# Design review: a minibinder against a phage tail completion protein

The target was the tail completion protein of an uncultured Caudovirales phage.

Target sequence: MYKAVNVSDVSKALVAMLSDDQNLADINATICRSEVLNETPAMCPWLGIYRVMVNFQPRTLGVGGVGGSMRQLIDMAIVAQQSDGTSGEQCEDRLEELMAALCSALLSDTTVRGTVQIMSEMSISYDDYKVSGEQFMQTAILRATYETRVS

Starting binder: HPALDRLAAELEEALADSRYTVEVRPFPDGDDDDHDDEDLRTYVIPVRRRNKRGAPVMKGAVKAGNLDDIRVAGDPERYTAADYLARVRRLAAQ

Modelled complex:
Amino acid sequence: MYKAVNVSDVSKALVAMLSDDQNLADINATICRSEVLNETPAMCPWLGIYRVMVNFQPRTLGVGGVGGSMRQLIDMAIVAQQSDGTSGEQCEDRLEELMAALCSALLSDTTVRGTVQIMSEMSISYDDYKVSGEQFMQTAILRATYETRVS
Amino acid sequence: HPALDRLAAELEEALADSRYTVEVRPFPDGDDDDHDDEDLRTYVIPVRRRNKRGAPVMKGAVKAGNLDDIRVAGDPERYTAADYLARVRRLAAQ
């Protein structure tokens, strides 16, 4: 049976995994475990890794505690930001390039270097455009749910 | 900017014998820089491991006209040039 996963171990492993990814390195993405959202275009391309929620759910029904097990669901958010000094259209294209590399990296190892068993869900949402100084900025939020078994 | 060049030289010297390297470069790269005020031009300061591709281990950003207001990615604090240099020197010692 498995132990409950420490969320900090997952987020540290995500940083390591994404920092070693060749496609993200080619984009020059900065990767942080951060509670503070980036508001500076100069830090883009930027990936911030955040814990969102940990949920424990019964997997099986046990009798007197025998044979029962729990699922641990770890929701992580990765906030991706890009900027462009020319246009919102170019900013969007550059953000999509970053998101494609991010998705590829996450899907290449859904165990996050063995810290969890599998990724059970991944989704992306987008914030409205904004301008900061003379730069267009756009933000995407990737949500990933990681699953493991707790004895 | 002579002060920025001095800071860049100090950062390079601080990391010279370490496993890290640094580059001070304008943001955005290679654009026209005939904006109204060169003091408002932003420079980025990525610090990376030598001979290893990957994300910067530390990334600063600063306006050329105010080198005592350095932002660091993922850090809400603002750093003076001296404090940023001290942080880089601690990294070099690791």

All structures and changes in binding described here were computed, and none was measured.

## 1. Positions 53 and 73

The starting binder served as the first parent sequence and received glutamate in place of Arg53 and glutamine in place of Ala73. It had no reliable placement on the target, so neither loop residue had assignable contacts.

When these edits were introduced, the predicted complex was weaker, and both were dropped. The candidate's placement was also uncertain, leaving the loss unexplained.

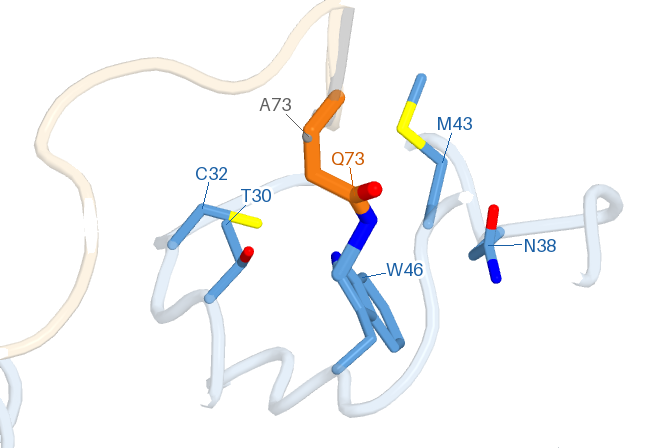
Glutamine (orange) in place of binder Ala73 (gray), with target Thr30, Cys32, Asn38, Met43 and Trp46 in blue. The close-ups each come from a single predicted structure, whose polar contacts are dashed; the text follows the consensus of the predictions, so the two can differ.

## 2. Positions 56 and 61

The binder took leucine in place of Pro56, in a loop, and valine in place of Ala61, in the third strand. Neither old residue had a known partner.

According to the prediction, this candidate bound worse than the parent sequence, which was retained. The added hydrophobic bulk produced no settled binding position.

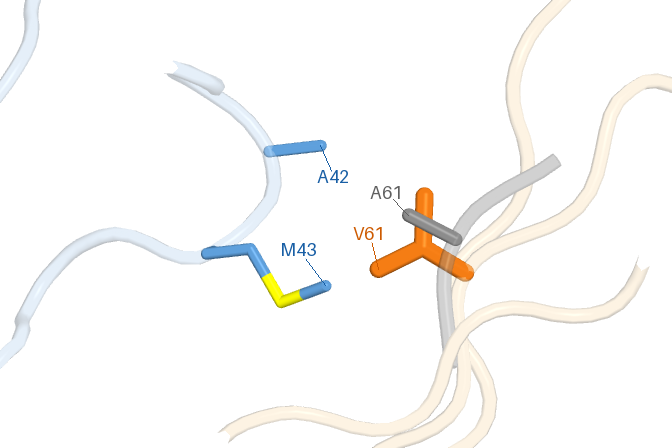
Valine in place of binder Ala61, with target Ala42 and Met43.

## 3. Positions 27 and 73

Tyrosine in place of Phe27 added a hydroxyl, and valine in place of Ala73 added branching, at binder loop sites with undefined contacts.

The computed verdict was that binding worsened, and the pair was discarded. No trustworthy interface emerged to show why.

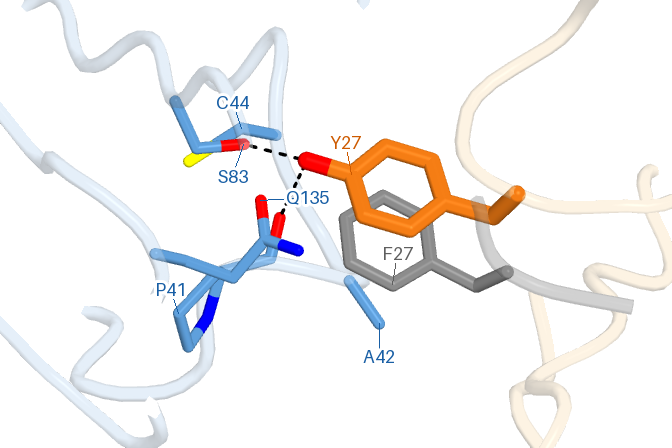
Tyrosine in place of binder Phe27, with target Pro41, Ala42, Cys44, Ser83 and Gln135.

## 4. Positions 27 and 72

This candidate had serine in place of Phe27 and arginine in place of Val72, both binder loop residues without established partners.

With these edits, the modelled binder appeared to hold the target less tightly, so the parent sequence stood. Both replaced hydrophobic side chains with polar ones, but the geometry was too uncertain to blame either.

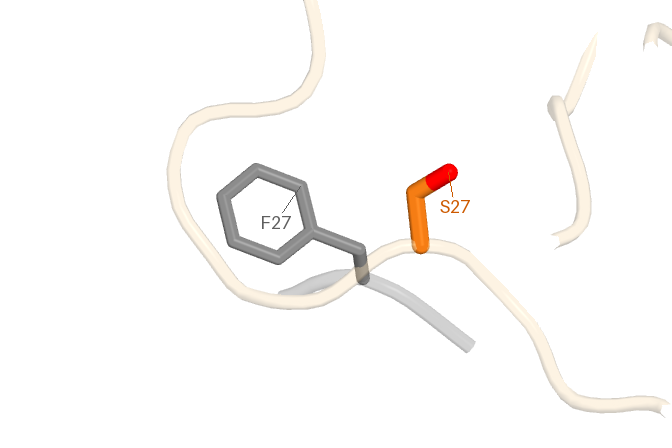
Serine in place of binder Phe27, with the parent laid onto the candidate's pose and no target residue near enough to draw.

## 5. Positions 27 and 42

The binder received histidine in place of loop residue Phe27 and serine in place of Thr42, in the second strand. What either had touched was unknown.

Once the pair was introduced, the complex was predicted to be weaker, and neither edit was kept. The binder still lacked a dependable position from which to infer a cause.

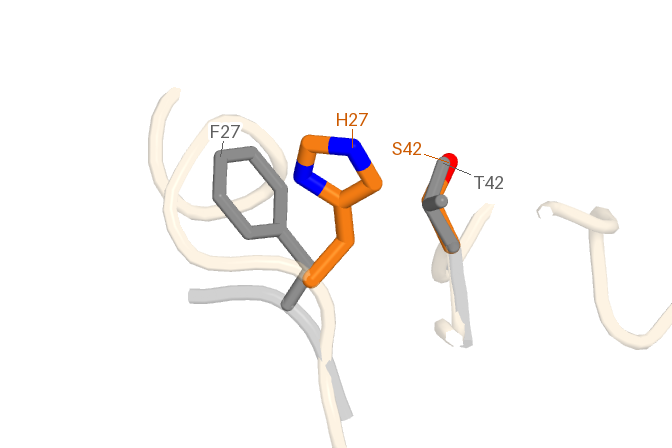
Histidine and serine in place of binder Phe27 and Thr42, with the parent laid onto the candidate's pose and no target residue within drawing range.

## 6. Positions 61 and 74

Serine went in place of both Ala61, in the binder's third strand, and Gly74, in a loop. Neither had defined contacts.

The prediction had this candidate binding worse than the parent sequence, and it was set aside. Its placement remained unresolved, as did the reason.

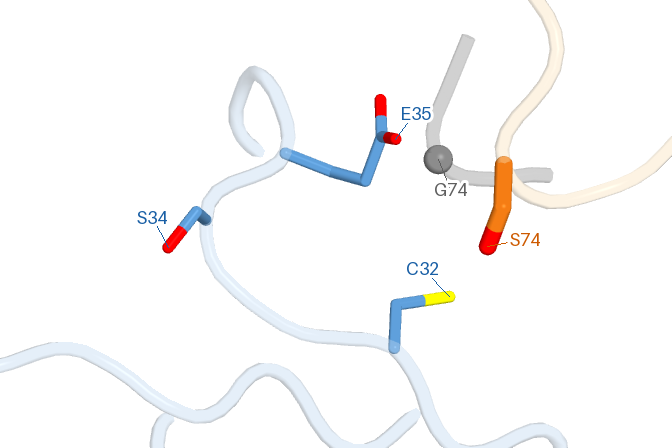
Serine in place of binder Gly74, with target Cys32, Ser34 and Glu35.

## 7. Positions 53 and 56

One binder loop took serine in place of Arg53 and isoleucine in place of Pro56, neither of which had an identifiable partner.

The computed verdict was improved binding, and this candidate became the parent sequence. The binder now sat in a credible position, with its Ile56 against target Asn28 and Thr30 and its Ser53 grazing target Ser19, Asp20, Gln22 and Ala25. The small serine may have let the loop approach while isoleucine supplied packing surface, though their contributions were not separated. Glutamate and leucine at these sites had appeared in losing pairs, so merely removing arginine or proline might not have sufficed.

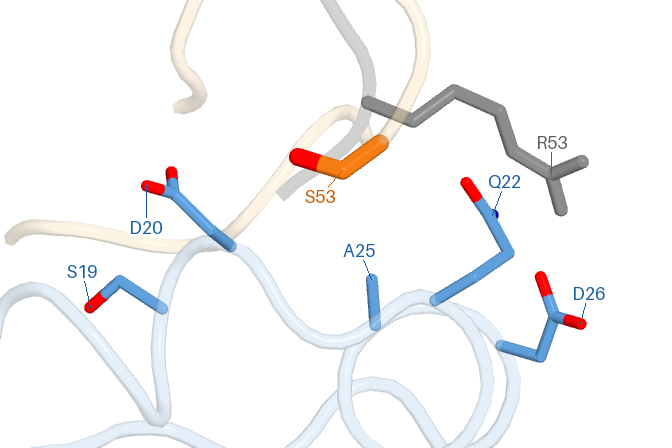
Serine in place of binder Arg53, with target Ser19, Asp20, Gln22, Ala25 and Asp26.

## 8. Positions 27 and 52

The binder's loops received asparagine in place of Phe27 and arginine in place of Lys52. The phenylalanine had rested against target Pro41, Ala42 and Gln135, while the lysine had only brushed target Gln22.

With these edits, the binder was predicted to bind far less tightly, and both were rejected. Its defined placement vanished. A small polar amide probably could not replace a ring lying on proline and alanine, although the arginine may also have contributed.

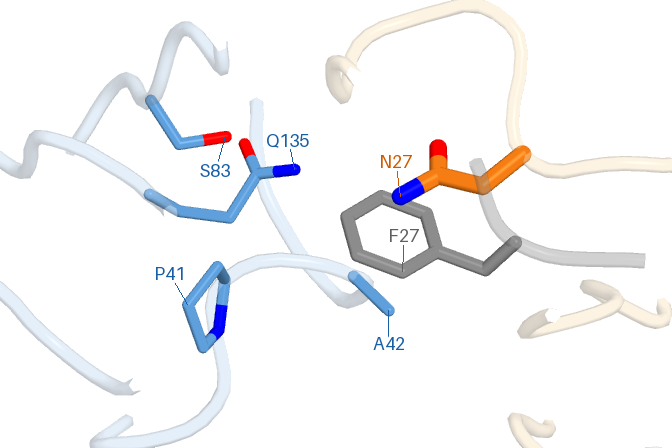
Asparagine in place of binder Phe27, with target Pro41, Ala42, Ser83 and Gln135.

## 9. Positions 51 and 76

The binder's loops took glutamate in place of Asn51, which had no lasting target contact, and aspartate in place of Pro76, which had leaned on target Val36.

When both were introduced, the predicted complex was tighter, and they were carried forward. The aspartate still met target Val36, and the glutamate found no steady partner. The gains appeared elsewhere: binder Arg49 hydrogen-bonded to the backbone of target Ser19, binder Lys52 formed a salt bridge with target Asp20, and the backbone of binder Ser53 hydrogen-bonded to target Gln22. One or both edits may have acted indirectly by settling that stretch of the binder.

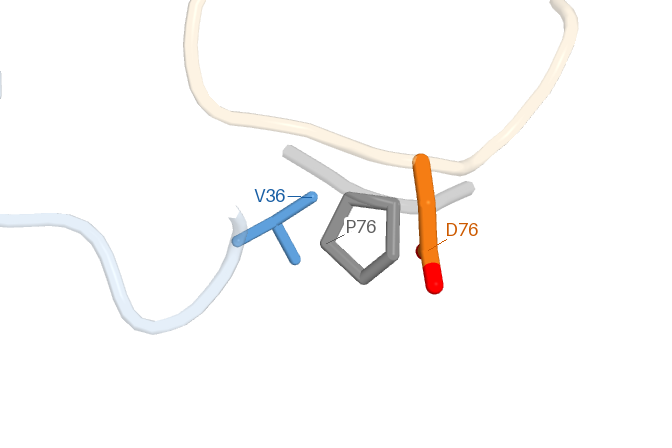
Aspartate in place of binder Pro76, with target Val36.

## 10. Positions 40 and 48

This candidate had aspartate in place of Leu40, a binder loop residue with no regular partner, and lysine in place of Arg48, which had hydrogen-bonded from the second strand to target Asn28.

According to the prediction, it bound about as well as the parent sequence, which stayed unchanged. Lysine, another long, positive hydrogen-bond donor, preserved the bond, and the aspartate made no steady contact. That plausibly explained the even result.

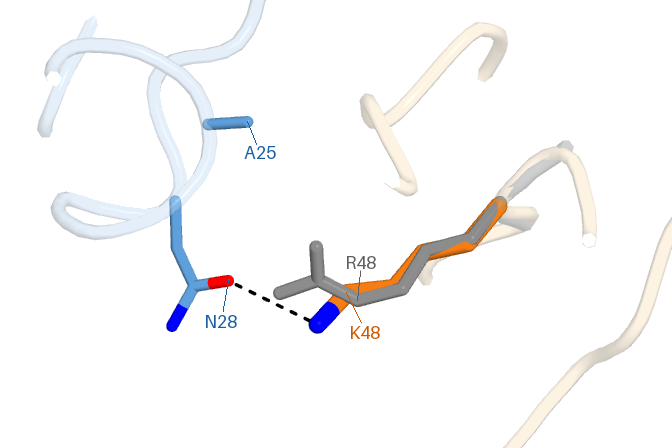
Lysine in place of binder Arg48, with target Ala25 and Asn28.

## 11. Positions 48 and 53

The binder received glutamate in place of Arg48, the partner of target Asn28, and threonine in place of Ser53. The serine had nestled against target Asp20 and Gln22, hydrogen-bonding to the backbone of target Ser19 and, through its own backbone, to Gln22.

The computed verdict was much worse binding, and the edits were dropped. No reliable placement survived. Glutamate could not donate the arginine's hydrogen bond, and threonine's extra methyl may have crowded a close fit; either could have been responsible.

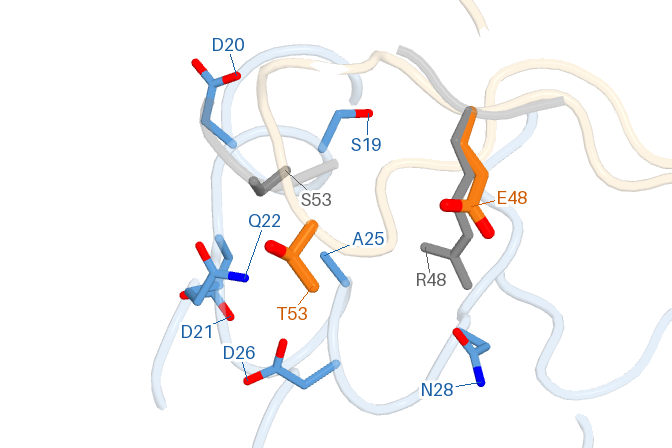
Threonine and glutamate in place of binder Ser53 and Arg48, laid onto the parent's pose, with target residues including Ser19, Asp20, Gln22 and Asn28.

## 12. Positions 27 and 72

The binder's loops took methionine in place of Phe27, which had covered target Pro41, Ala42 and Gln135, and threonine in place of Val72, which had skimmed target Met43.

With this pair, the modelled binder appeared to bind far less tightly, so the parent sequence remained. Methionine kept the ring's partners, and threonine lightly touched target Thr40 and Met43. However, binder Ala61 and Ala73 lost their packing against target Met43, and binder Ser53 lost its backbone bond to target Gln22.

Binder Ala73 instead met target Asn38 and formed a backbone-to-backbone hydrogen bond with target Glu39, whose negative charge now lay near binder Asp75. Lost packing and charge repulsion probably outweighed the new contacts.

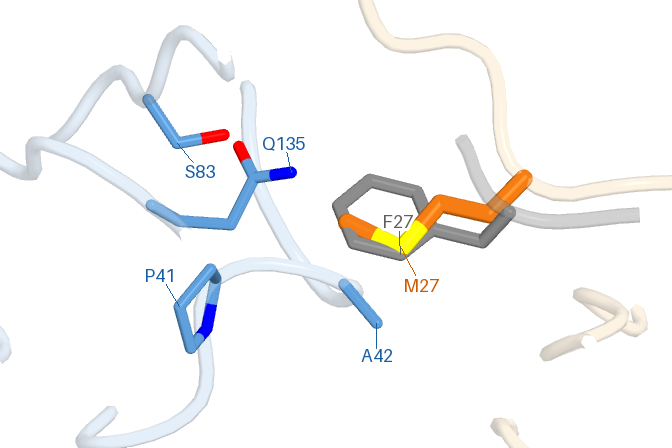
Methionine in place of binder Phe27, with target Pro41, Ala42, Ser83 and Gln135.

## 13. Positions 32, 48 and 77

The binder received glycine in place of Asp32, lysine in place of Arg48 and arginine in place of Glu77. Only Arg48 had a steady partner, target Asn28; the others sat in loops.

When these edits were introduced, the predicted complex was about as tight as before, and none was adopted. Lysine again kept the hydrogen bond, while neither new loop residue engaged the target, which may be why the charge changes mattered little.

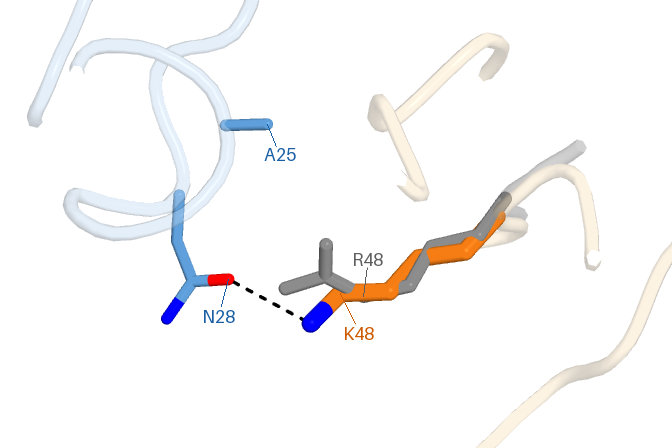
Lysine in place of binder Arg48, alongside target Ala25 and Asn28.

## 14. Positions 48, 61 and 73

This candidate had valine in place of both Arg48 and Ala61, and tryptophan in place of Ala73. The binder's arginine had bonded to target Asn28, and both alanines had lain against target Met43.

The prediction put its binding far below that of the parent sequence, and it was discarded. It could no longer be placed with confidence. Valine at 48 offered no side-chain hydrogen bond, and the larger residues at 61 and 73 may have crowded the target's methionine.

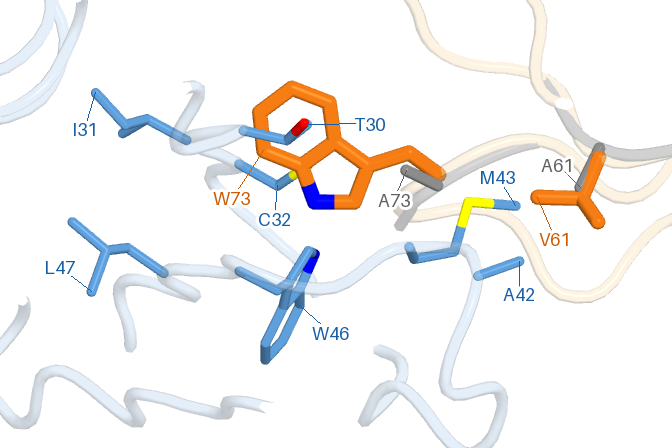
Tryptophan and valine in place of binder Ala73 and Ala61, laid onto the parent's pose, with target residues including Cys32, Ala42, Met43 and Trp46.

## 15. Positions 12, 32 and 47

The binder took arginine in place of Glu12 in the first helix, glycine in place of loop residue Asp32, and isoleucine in place of Val47 in the second strand. None had touched the target consistently.

The computed verdict was improved binding, and all three entered the parent sequence. The new residues made no steady contacts either, so the interface did not explain the gain. An effect on the binder's fold or overall charge was possible, but no edit was tested alone.

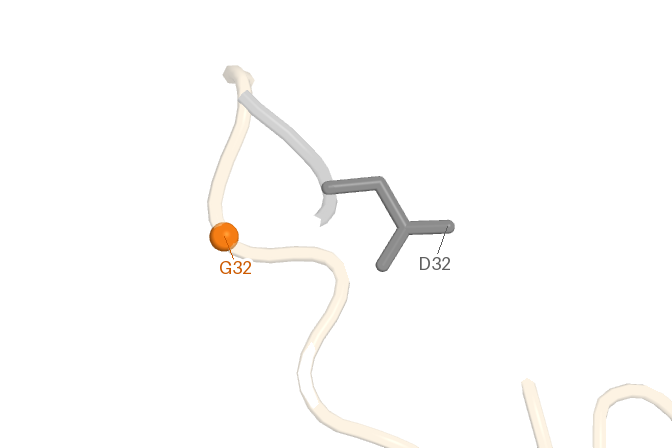
Glycine in place of binder Asp32, with no target residue close enough to show.

## 16. Positions 55 and 56

A binder loop received phenylalanine in place of Ala55, which had sat against target Ser19, and alanine in place of Ile56, which had met target Asn28 and Thr30.

With these edits, the binder was expected to bind much less tightly, and neither was kept. Its position became uncertain. The ring may have been too large for its site, while alanine probably gave up the isoleucine's packing.

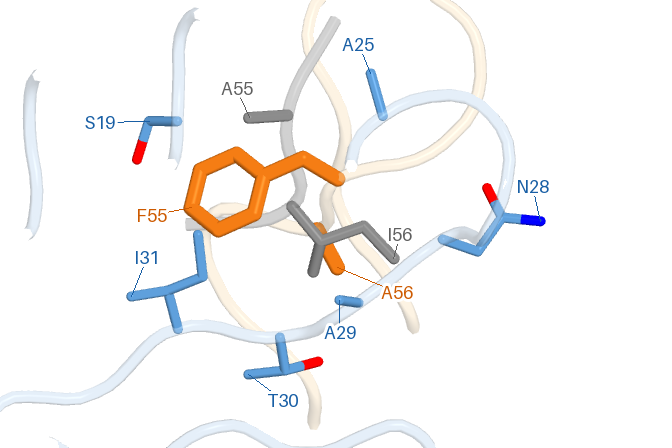
Phenylalanine and alanine in place of binder Ala55 and Ile56, with target residues including Ser19, Asn28 and Thr30.

## 17. Positions 49 and 56

The binder took glutamine in place of Arg49 and threonine in place of Ile56. From the second strand, the arginine had made a salt bridge with target Asp20 and a hydrogen bond to the backbone of target Ser19. The isoleucine had rested on target Asn28 and Thr30.

When both edits were introduced, the predicted complex was far weaker, and they were rejected. Glutamine only grazed target Ser19, threonine reached only target Thr30, and binder Lys52 also lost its salt bridge to target Asp20. Losing charge pairing and packing together likely loosened this whole segment.

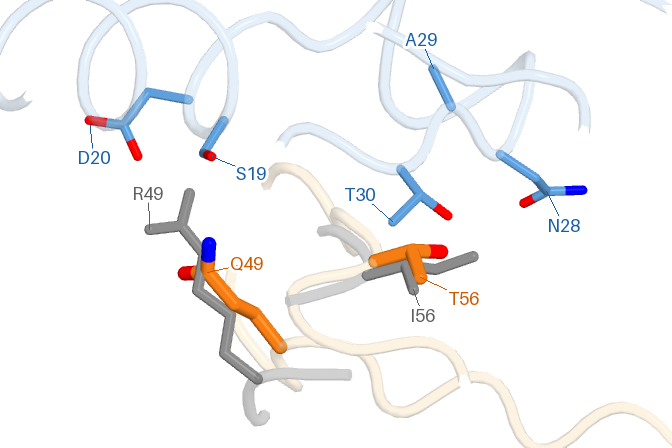
Threonine and glutamine in place of binder Ile56 and Arg49, with target Ser19, Asp20, Asn28, Ala29 and Thr30.

## 18. Positions 44 and 48

The binder's second strand received alanine in place of Val44, which had pressed on target Ala42, and phenylalanine in place of Arg48, which had bonded to target Asn28.

According to the prediction, this candidate bound far worse than the parent sequence, which was retained. It had no dependable placement. Reduced packing at 44, the missing donor at 48, or both could have accounted for the loss.

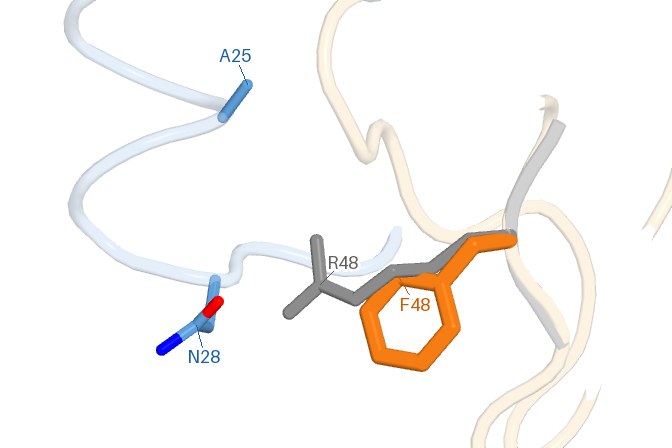
Phenylalanine in place of binder Arg48, laid onto the parent's pose, with target Ala25 and Asn28.

## The final design and what the target wants

Candidate 15 was the best overall, with a confidently modelled interface and far better predicted binding than the start. It carried Ser53 and Ile56 from candidate 7, Glu51 and Asp76 from candidate 9, and its own Arg12, Gly32 and Ile47.

Final binder: HPALDRLAAELREALADSRYTVEVRPFPDGDGDDHDDEDLRTYVIPIRRREKSGAIVMKGAVKAGNLDDIRVAGDDERYTAADYLARVRRLAAQ

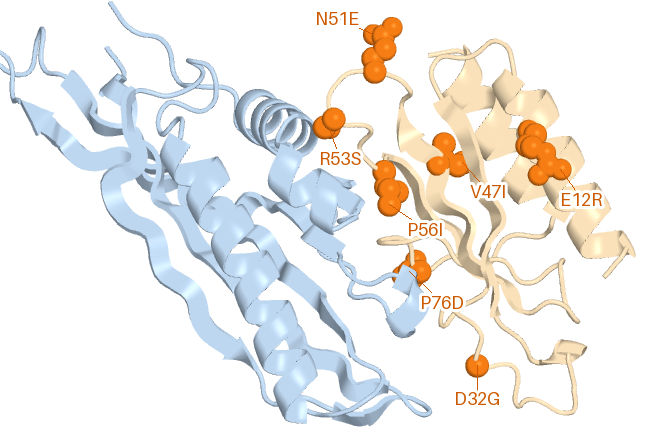
The final complex, with the target pale blue, the binder pale orange and side chains that differ from the start as orange spheres.

Every candidate combined edits, so preferences at single positions remained inferences. Along target Ser19 to Thr30, the predictions favored positive side chains at binder 49 and 52 to pair with target Asp20, and a long donor, arginine or lysine, at binder 48 for target Asn28. They also favored the small binder residues Ser53 and Ala55 beside target Ser19, and the hydrophobic bulk of binder Ile56 against target Asn28 and Thr30.

Around target Pro41 to Met43, the predictions favored a close nonpolar fit from binder Phe27, Val44, Ala61 and Ala73. Binder Lys59, never edited, lay against target Met43 and hydrogen-bonded to the backbones of target Ala42 and Cys44. Nearby, the backbone of binder Gly74 bonded to target Ser34 and Asn38, and binder Asp76 rested on target Val36.

The binder edits to avoid, judging by the predictions, were replacing Phe27, enlarging 53, 55, 61 or 73, shrinking 44 or 56, and removing the donor at 48 or the positive charge at 49.